Designing a minibinder against Alba

The target was the DNA/RNA-binding protein Alba from Nitrososphaerota.

Target sequence: MILELNLSQKHLQSKETKSSKSPEERDVIFVGTKPIMTYVSATLTQLSTRPTVTIKARGKRITQAVDVSQMIVKRMDSVGYVISDVRISSDSLTSQDGKQRNVSTMEIDISKE

Starting binder: SNVANVEKMSPEEKIEALVSLIDKLQATLDRLDAIPEGSEEEKKAYKEAMSLLKQITNLLFDVMANPPAKGIKEVAMRLERLFFRQ

The predicted pose of the binder on its target:
């Protein structure tokens, strides 16, 4: 059930600290390795001030992004939140070793209709 | 009738409850920082933190059904600080 407790969550918080410094990130939630309810709660609070919030994920995190979006639209059905767009792509990224790698990317928009 | 106590709370009381739960989660995460990796104490504290996070999220769902005029921005800021530490 719980796979393992992992102190590396604190190191992963440092990576997400980089992404949280941009003002536009307030309406984009980039799914990383934190517990899934972290992203659910962040998305909910952004929806309180934004007409649309985008959930973005790469690679194996795409599954978690779908789960976050579904939790919100199903629980908030009576309020009128819907998936308003889904965008998929394969991005070419240069890793730290200088090599090009393709990574699957998904963006999910949640809006109030 | 399956009326929960949360349904009878004012929006302001719900915000206060959110802040209280966030403070408890902060304290649990701070305790996790001091607990040896792999210990049974770490496992218990991590489960406690996950339970608190779930409670916060469920209360947020309820609040967002009828958001109060104030308090949500502060909750959002507290959660961002908690999860994305600065």
């Amino acid at each position: 059930m719980i796979l393992e407790l992992n102190l590396s969550q604190k190191h992963l918080q440092s990576k997400e600290t980089k992404s949280s410094k941009s003002p536009e990130e307030r309406d984009v939630i980039f799914v990383g390795t934190k517990p899934i309810m972290t992203y659910v709660s962040a998305t909910l609070t952004q929806l309180s001030t934004r007409p649309t919030v985008t959930i973005k994920a790469r690679g194996k995190r795409i599954t978690q992004a779908v789960d976050v979006s579904q939790m919100i639209v199903k629980r908030m059905d009576s309020v009128g939140y819907v998936i308003s767009d889904v965008r998929i792509s394969s991005d070419s990224l240069t890793s730290q070793d200088g090599k090009q790698r393709n990574v699957s990317t998904m963006e999910i928009d949640i809006s109030k209709e | 009738s399956n009326v929960a106590n949360v349904e009878k709370m004012s929006p302001e009381e719900k915000i206060e409850a959110l802040v209280s739960l966030i403070d408890k989660l902060q304290a649990t995460l701070d305790r996790l920082d001091a607990i040896p990796e792999g210990s049974e104490e770490e496992k218990k504290a991590y489960k406690e933190a996950m339970s608190l996070l779930k409670q916060i999220t469920n209360l947020l769902f309820d609040v967002m059904a009828n958001p109060p005029a104030k308090g949500i921005k502060e909750v959002a800021m507290r959660l961002e600080r908690l999860f994305f530490r600065q």

Every structure, gain, loss and tie described here was computed rather than measured.

1. Consider E80Q with F83Y, which improved predicted binding over the starting design. On binder helix 3, Gln80 gave up the glutamate's salt bridge to target Arg26 and lay against Pro23 and Gln46. Tyr83 kept the backbone hydrogen bond to target Lys34 and the packing on Thr38, adding contact with Ala42 and a hydrogen bond to Ser41. A ring bearing a hydroxyl plausibly suited this partly polar patch, though neither swap was tested alone. This candidate became the template, the base for further swaps.

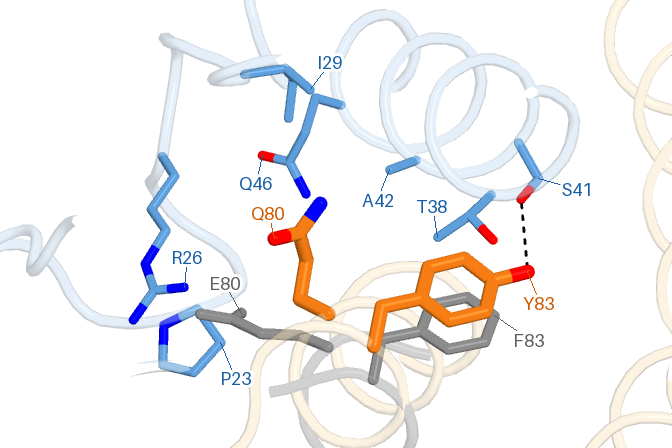
F83Y and E80Q, with old side chains in gray, new ones in orange, and target residues including Arg26, Ser41 and Gln46 in blue. Only one of the repeated predictions is pictured each time, with dashes for its possible hydrogen bonds; the text counts only contacts that most of the models share.

2. Relative to the template, L32I with L53F made a far poorer predicted binder. Leu53, on helix 2, had rested against target Pro35, Met37 and Thr38. Phe53 met target Leu7 and Leu12 instead, while Ile32 on helix 1 picked up target Ser8. Binder Tyr83 also lost its hydrogen bond to target Ser41. The larger ring may have fitted the leucine's site poorly, and both swaps were dropped.

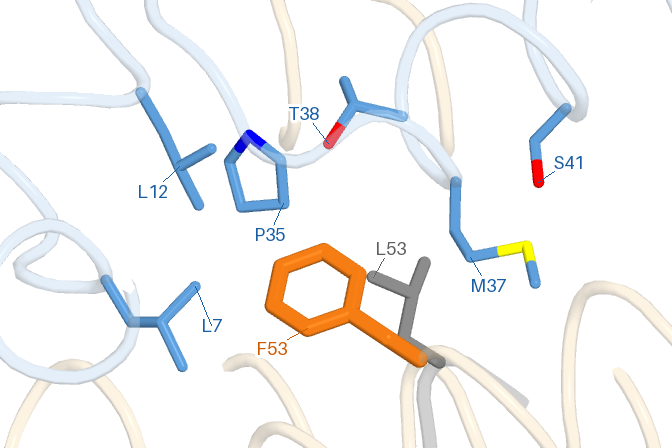
L53F with target Leu7, Leu12, Pro35, Met37 and Thr38.

3. Against the template, the D33S and Y83I candidate tied on predicted affinity. Binder Asp33 had only grazed the target, so serine had little to lose. Ile83 kept target Thr38 but lacked the tyrosine's hydrogen bonds and its contact with Ala42, which binder Gln80 took over. The tie suggested those bonds were dispensable here, and the template stayed as it was.

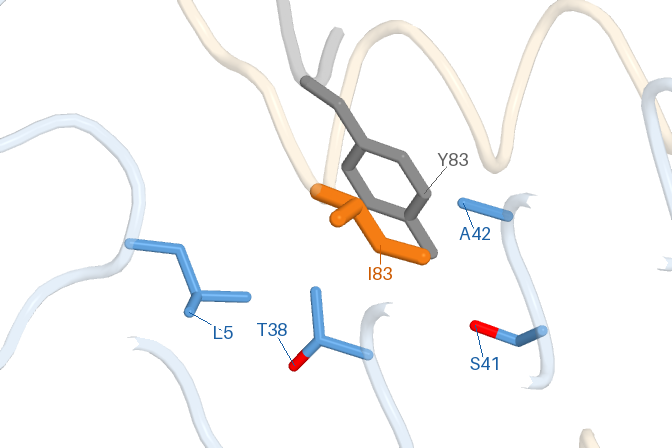
Y83I beside target Thr38, Ser41 and Ala42.

4. In silico, the affinity of the K43M, F61Y and Q80A candidate declined. Phe61, on helix 2, had nestled among target Val40, Leu44, Met71, Ile72, Arg75 and Met76. Tyr61 retained only Leu44, Arg75 and Met76, perhaps because a hydroxyl was costly to bury in so greasy a pocket. Binder Ala80 also lost target Gln46, while position 43 made no lasting contact either way. The candidate was discarded.

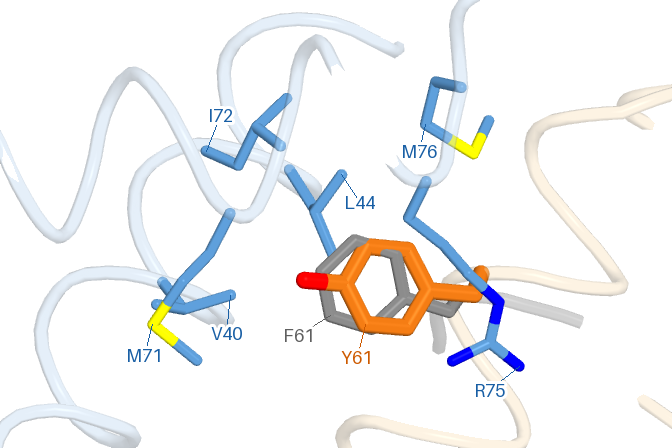
F61Y among target Val40, Leu44, Met71, Ile72, Arg75 and Met76.

5. M64V with K73H was expected to strengthen the complex. Met64, on helix 2, had touched target Ser48 and Met76. In a shifted pose, Val64 met Leu44, Met76 and Tyr81, and binder Leu60 also reached target Leu44. His73 lost the lysine's contact with target Thr49. The compact valine may have let the helix settle onto more hydrophobic surface. Both swaps entered the template.

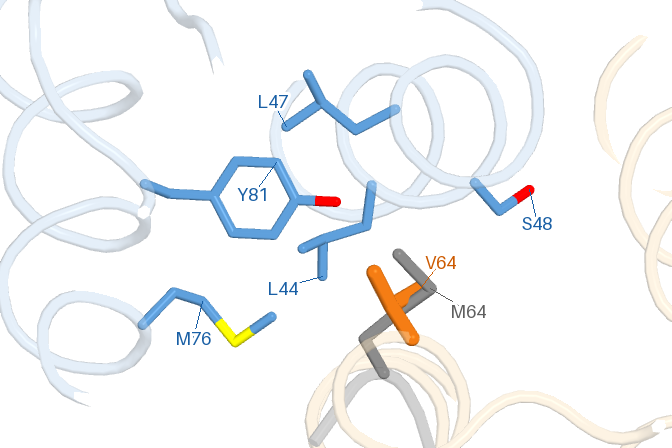
M64V near target Leu44, Ser48, Met76 and Tyr81.

6. Consider T57F, L60E and Y83K, which together sharply worsened predicted binding. Binder Thr57 had covered target Met37 and Val40, Leu60 had covered Ser41, Leu44 and Thr45, and Tyr83 had sat around Thr38 and Ala42. The candidate could not be placed reliably, so its new contacts were unknown. Crowding at 57 and charges on former packing positions were both plausible causes. None was kept.

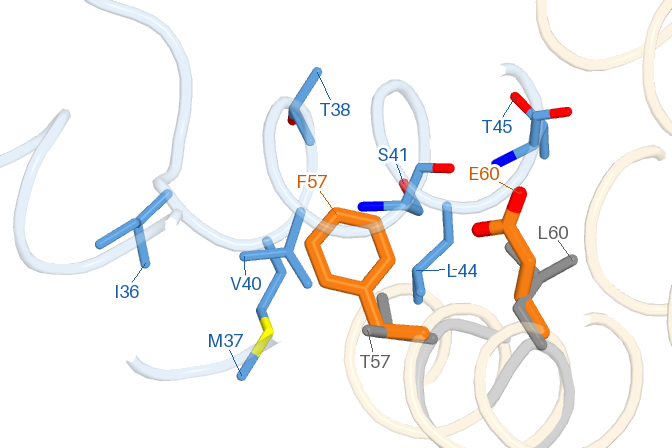
T57F and L60E with target Met37, Val40, Ser41, Leu44 and Thr45.

7. Relative to the template, T57F with N58Y gave a much poorer binder in the modelling, with no dependable pose. The swaps replaced a small residue facing target Met37 and Val40 and an asparagine hydrogen-bonded to target Arg75. Adjacent aromatic rings may have been too bulky for this stretch of helix 2. The template stood.

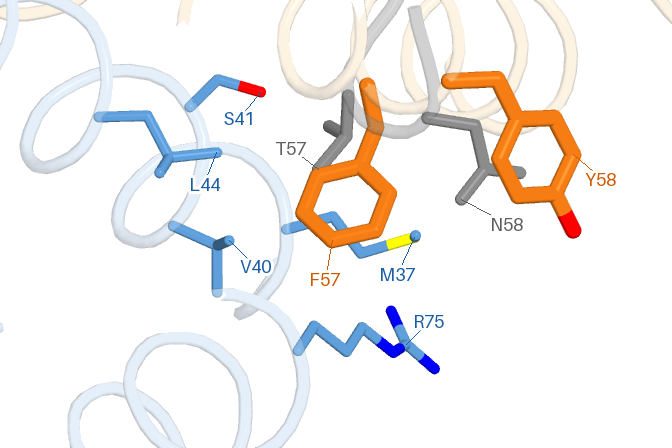
T57F and N58Y near target Met37, Val40 and Arg75.

8. The N58E and V64W candidate lost heavily to the template on computed affinity. Glu58 turned the hydrogen bond with target Arg75 into a salt bridge. Trp64 hydrogen-bonded to the backbone of target Leu44 and touched Ser48 and Met76, but gave up Tyr81. The pose moved, pulling binder Leu60 off target Ser41 and Thr45. Tryptophan's bulk possibly cost more than the new polar bonds returned, and the pair was dropped.

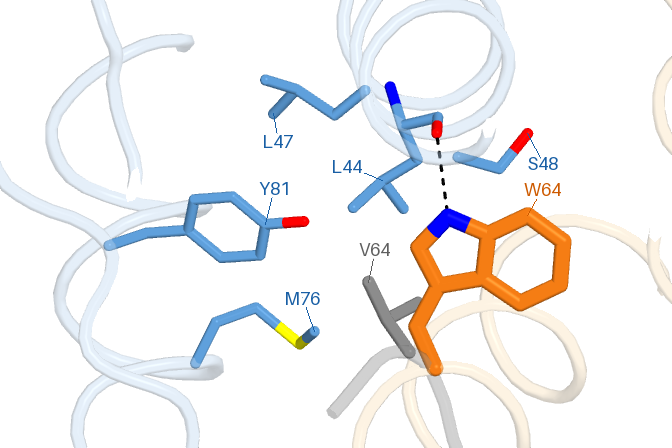
V64W beside target Leu44, Ser48, Met76 and Tyr81.

9. In silico, affinity fell steeply with T57W, A65I and F84Y, and no trustworthy pose emerged. In the template, Ala65 had only brushed target Met76 and Val79, and Phe84 had leaned on target Lys34. A large ring where Thr57 met target Met37 and Val40 was again a suspect, though the other swaps could have contributed. All were discarded.

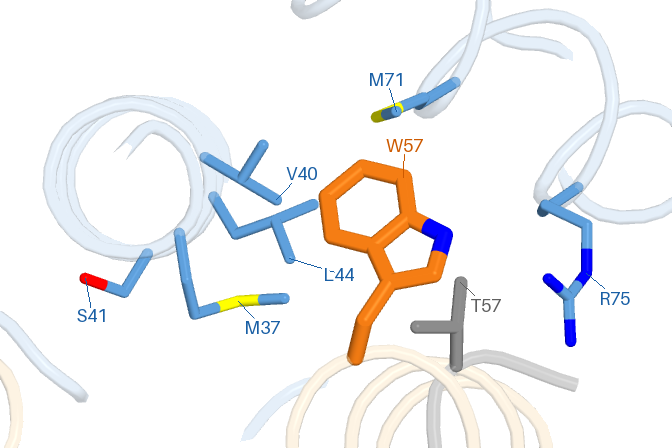
T57W with target Met37, Val40, Ser41 and Leu44.

10. L53A, F61E and F84L were expected to weaken the complex greatly, and the binder's position was left uncertain. Ala53 and Leu84 shrank side chains that had covered target Met37, Thr38 and Lys34. Glu61 offered a charge to the pocket lined by target Val40, Leu44, Ile72 and Met76, where shedding its water would probably be expensive. Nothing was carried forward.

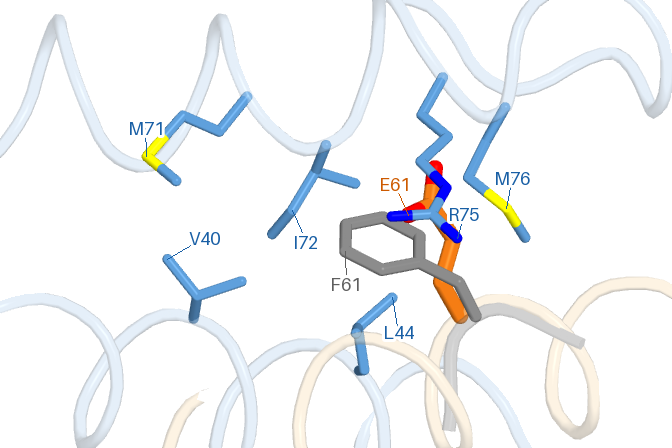
F61E with target Val40, Leu44, Ile72, Arg75 and Met76.

11. Consider F61M with I72K, which made predicted binding far worse and yielded no convincing arrangement. Methionine was still hydrophobic, but lacked the flat ring that had sat by target Leu44 and Met76. On helix 3, Lys72 put a charge where the binder's isoleucine had met target Ser48. Either change could have been responsible, and neither was kept.

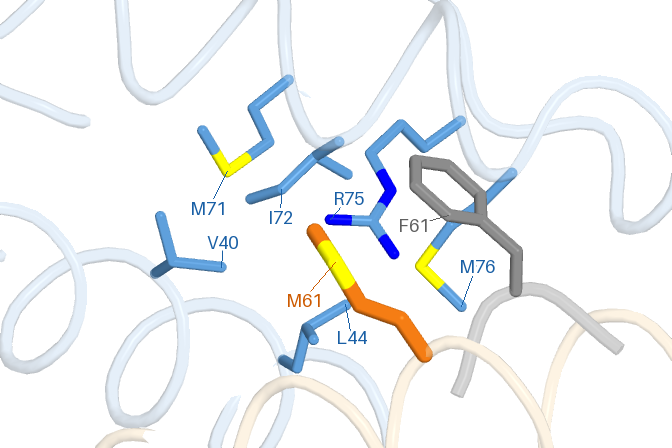
F61M among target Val40, Leu44, Ile72 and Met76.

12. Relative to the template, T57W with F61W made a far poorer predicted binder. No reliable pose showed what the tryptophans did. One helical turn apart, they may have overfilled the surface around target Met37, Val40 and Leu44 that threonine and phenylalanine had occupied. The template was retained.

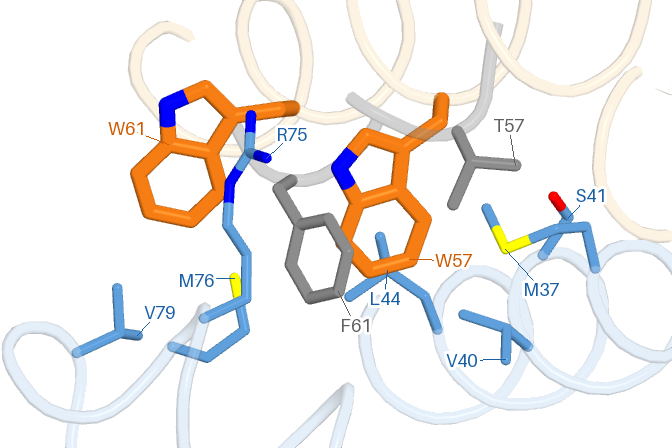
F61W and T57W near target Met37, Val40, Leu44 and Met76.

13. Against the template, the L53N, T57V and F84Y candidate lost badly on modelled affinity. In a shifted pose, Asn53 only skimmed target Met37 and Thr38, where leucine had packed. Val57 kept target Met37 and traded Val40 for Ser41, while Tyr84 lost hold of target Lys34. Thinner packing at this end of the interface was a likely cause, and the swaps were dropped.

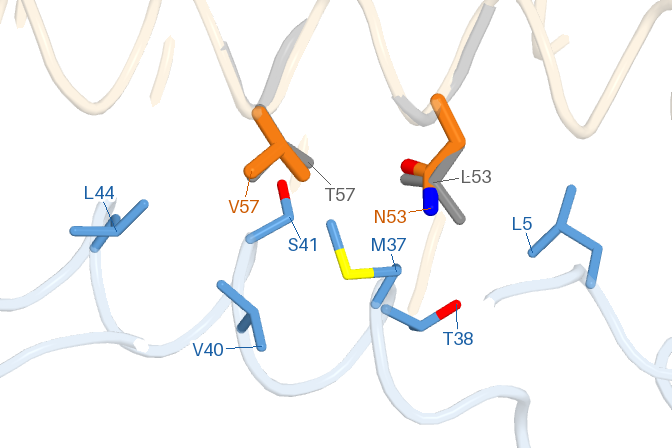
T57V and L53N with target Met37, Thr38, Val40 and Ser41, the old binder overlaid on the new pose.

14. In silico, the affinity of the S10T, L32K and Q86V candidate improved over the template. Binder positions 10 and 32 made no lasting contact before or after, and the terminal Val86 merely brushed target Lys34 and Thr38. As the pose shifted, binder Thr57, Val64 and Ala65 gained target Ser41, Ser48 and Val79, respectively. Binder Leu60 and Ala76 lost target Thr45, and Tyr83 lost its backbone bond to Lys34. These contacts did not clearly explain the gain. All three swaps joined the template.

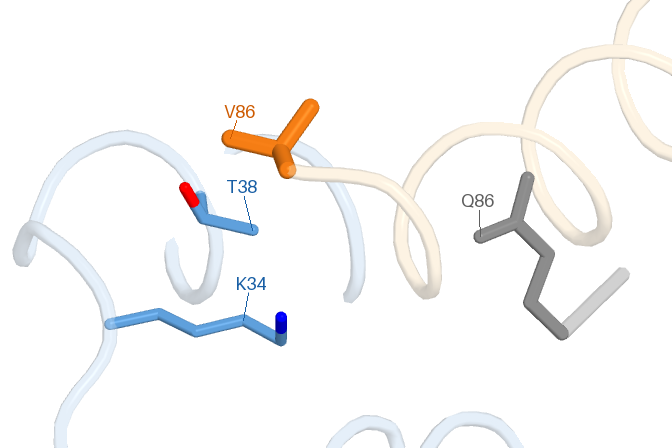
Q86V near target Lys34 and Thr38, the old binder overlaid on the new pose.

15. F61N with A76V was expected to weaken the complex severely, and the candidate could not be positioned with confidence. Binder Ala76 had sat just within reach of target Thr45, Ser48 and Thr49. The likelier problem was small, polar Asn61 replacing the ring that had filled the target's hydrophobic pocket. Both swaps were rejected.

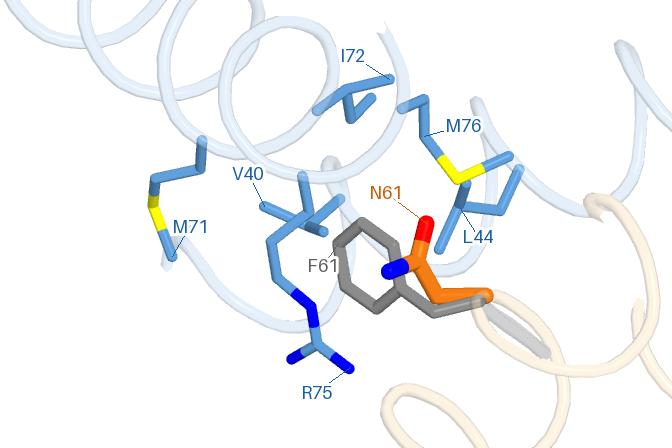
F61N with target Val40, Leu44, Ile72, Arg75 and Met76.

16. Consider K54L, F61H and A76R, which worsened predicted binding. Binder Leu54 packed against target Met37, and Arg76 against Thr45 and Thr49, where their predecessors had hardly touched. His61 kept target Leu44 and Ile72 and made hydrogen bonds involving Ile72, Ser78 and Tyr81, but left Val40, Arg75 and Met76. Binder Val64 lost target Met76 too. The new bonds apparently did not repay the lost hydrophobic packing, so the template stood.

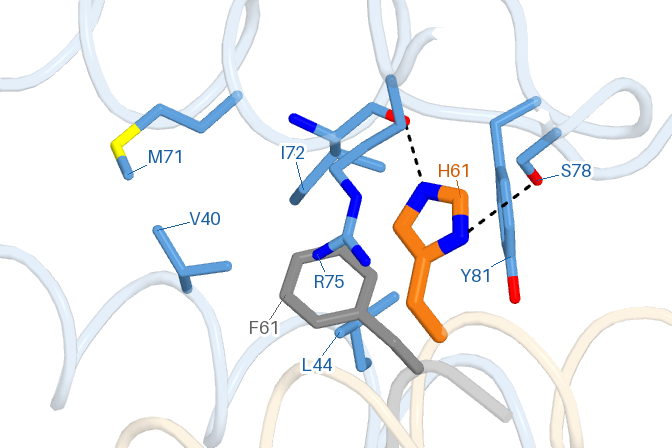
F61H among target Val40, Leu44, Ile72, Ser78 and Tyr81.

The best design was candidate 14, carrying S10T, L32K, M64V, K73H, E80Q, F83Y and Q86V. It was predicted to bind far better than the start, with a confidently modelled interface.

Final binder: SNVANVEKMTPEEKIEALVSLIDKLQATLDRKDAIPEGSEEEKKAYKEAMSLLKQITNLLFDVVANPPAKGIHEVAMRLQRLYFRV

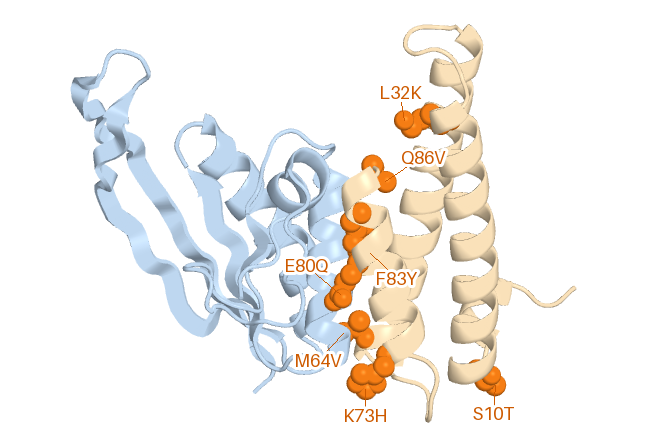
The whole final complex, with the target in pale blue, the binder in pale orange and side chains that differ from the start as orange spheres.

Overall, the predictions favored a closely fitted, mostly hydrophobic face on binder helix 2, although swaps always came in groups, so each preference was an inference. Phe61 sat at its center, against target Val40, Leu44, Ile72, Arg75 and Met76, and every candidate that replaced it fared worse. Around it, the favored binder had leucines at 53 and 60, a small threonine at 57, a compact valine at 64, and Asn58 hydrogen-bonded to target Arg75.

On helix 3, the best design placed Ile72 on target Ser48, polar Gln80 by Gln46, Tyr83 across Thr38, Ser41, Ala42 and Thr45, and Phe84 by Leu5 and Lys34. Isoleucine also appeared tolerable at 83. The predictions argued against large rings at 53, 57 and 64, small or polar residues at 53, and charges at 60, 61 and 72. They also disfavored gaining hydrogen bonds or salt bridges at the expense of helix 2's packing.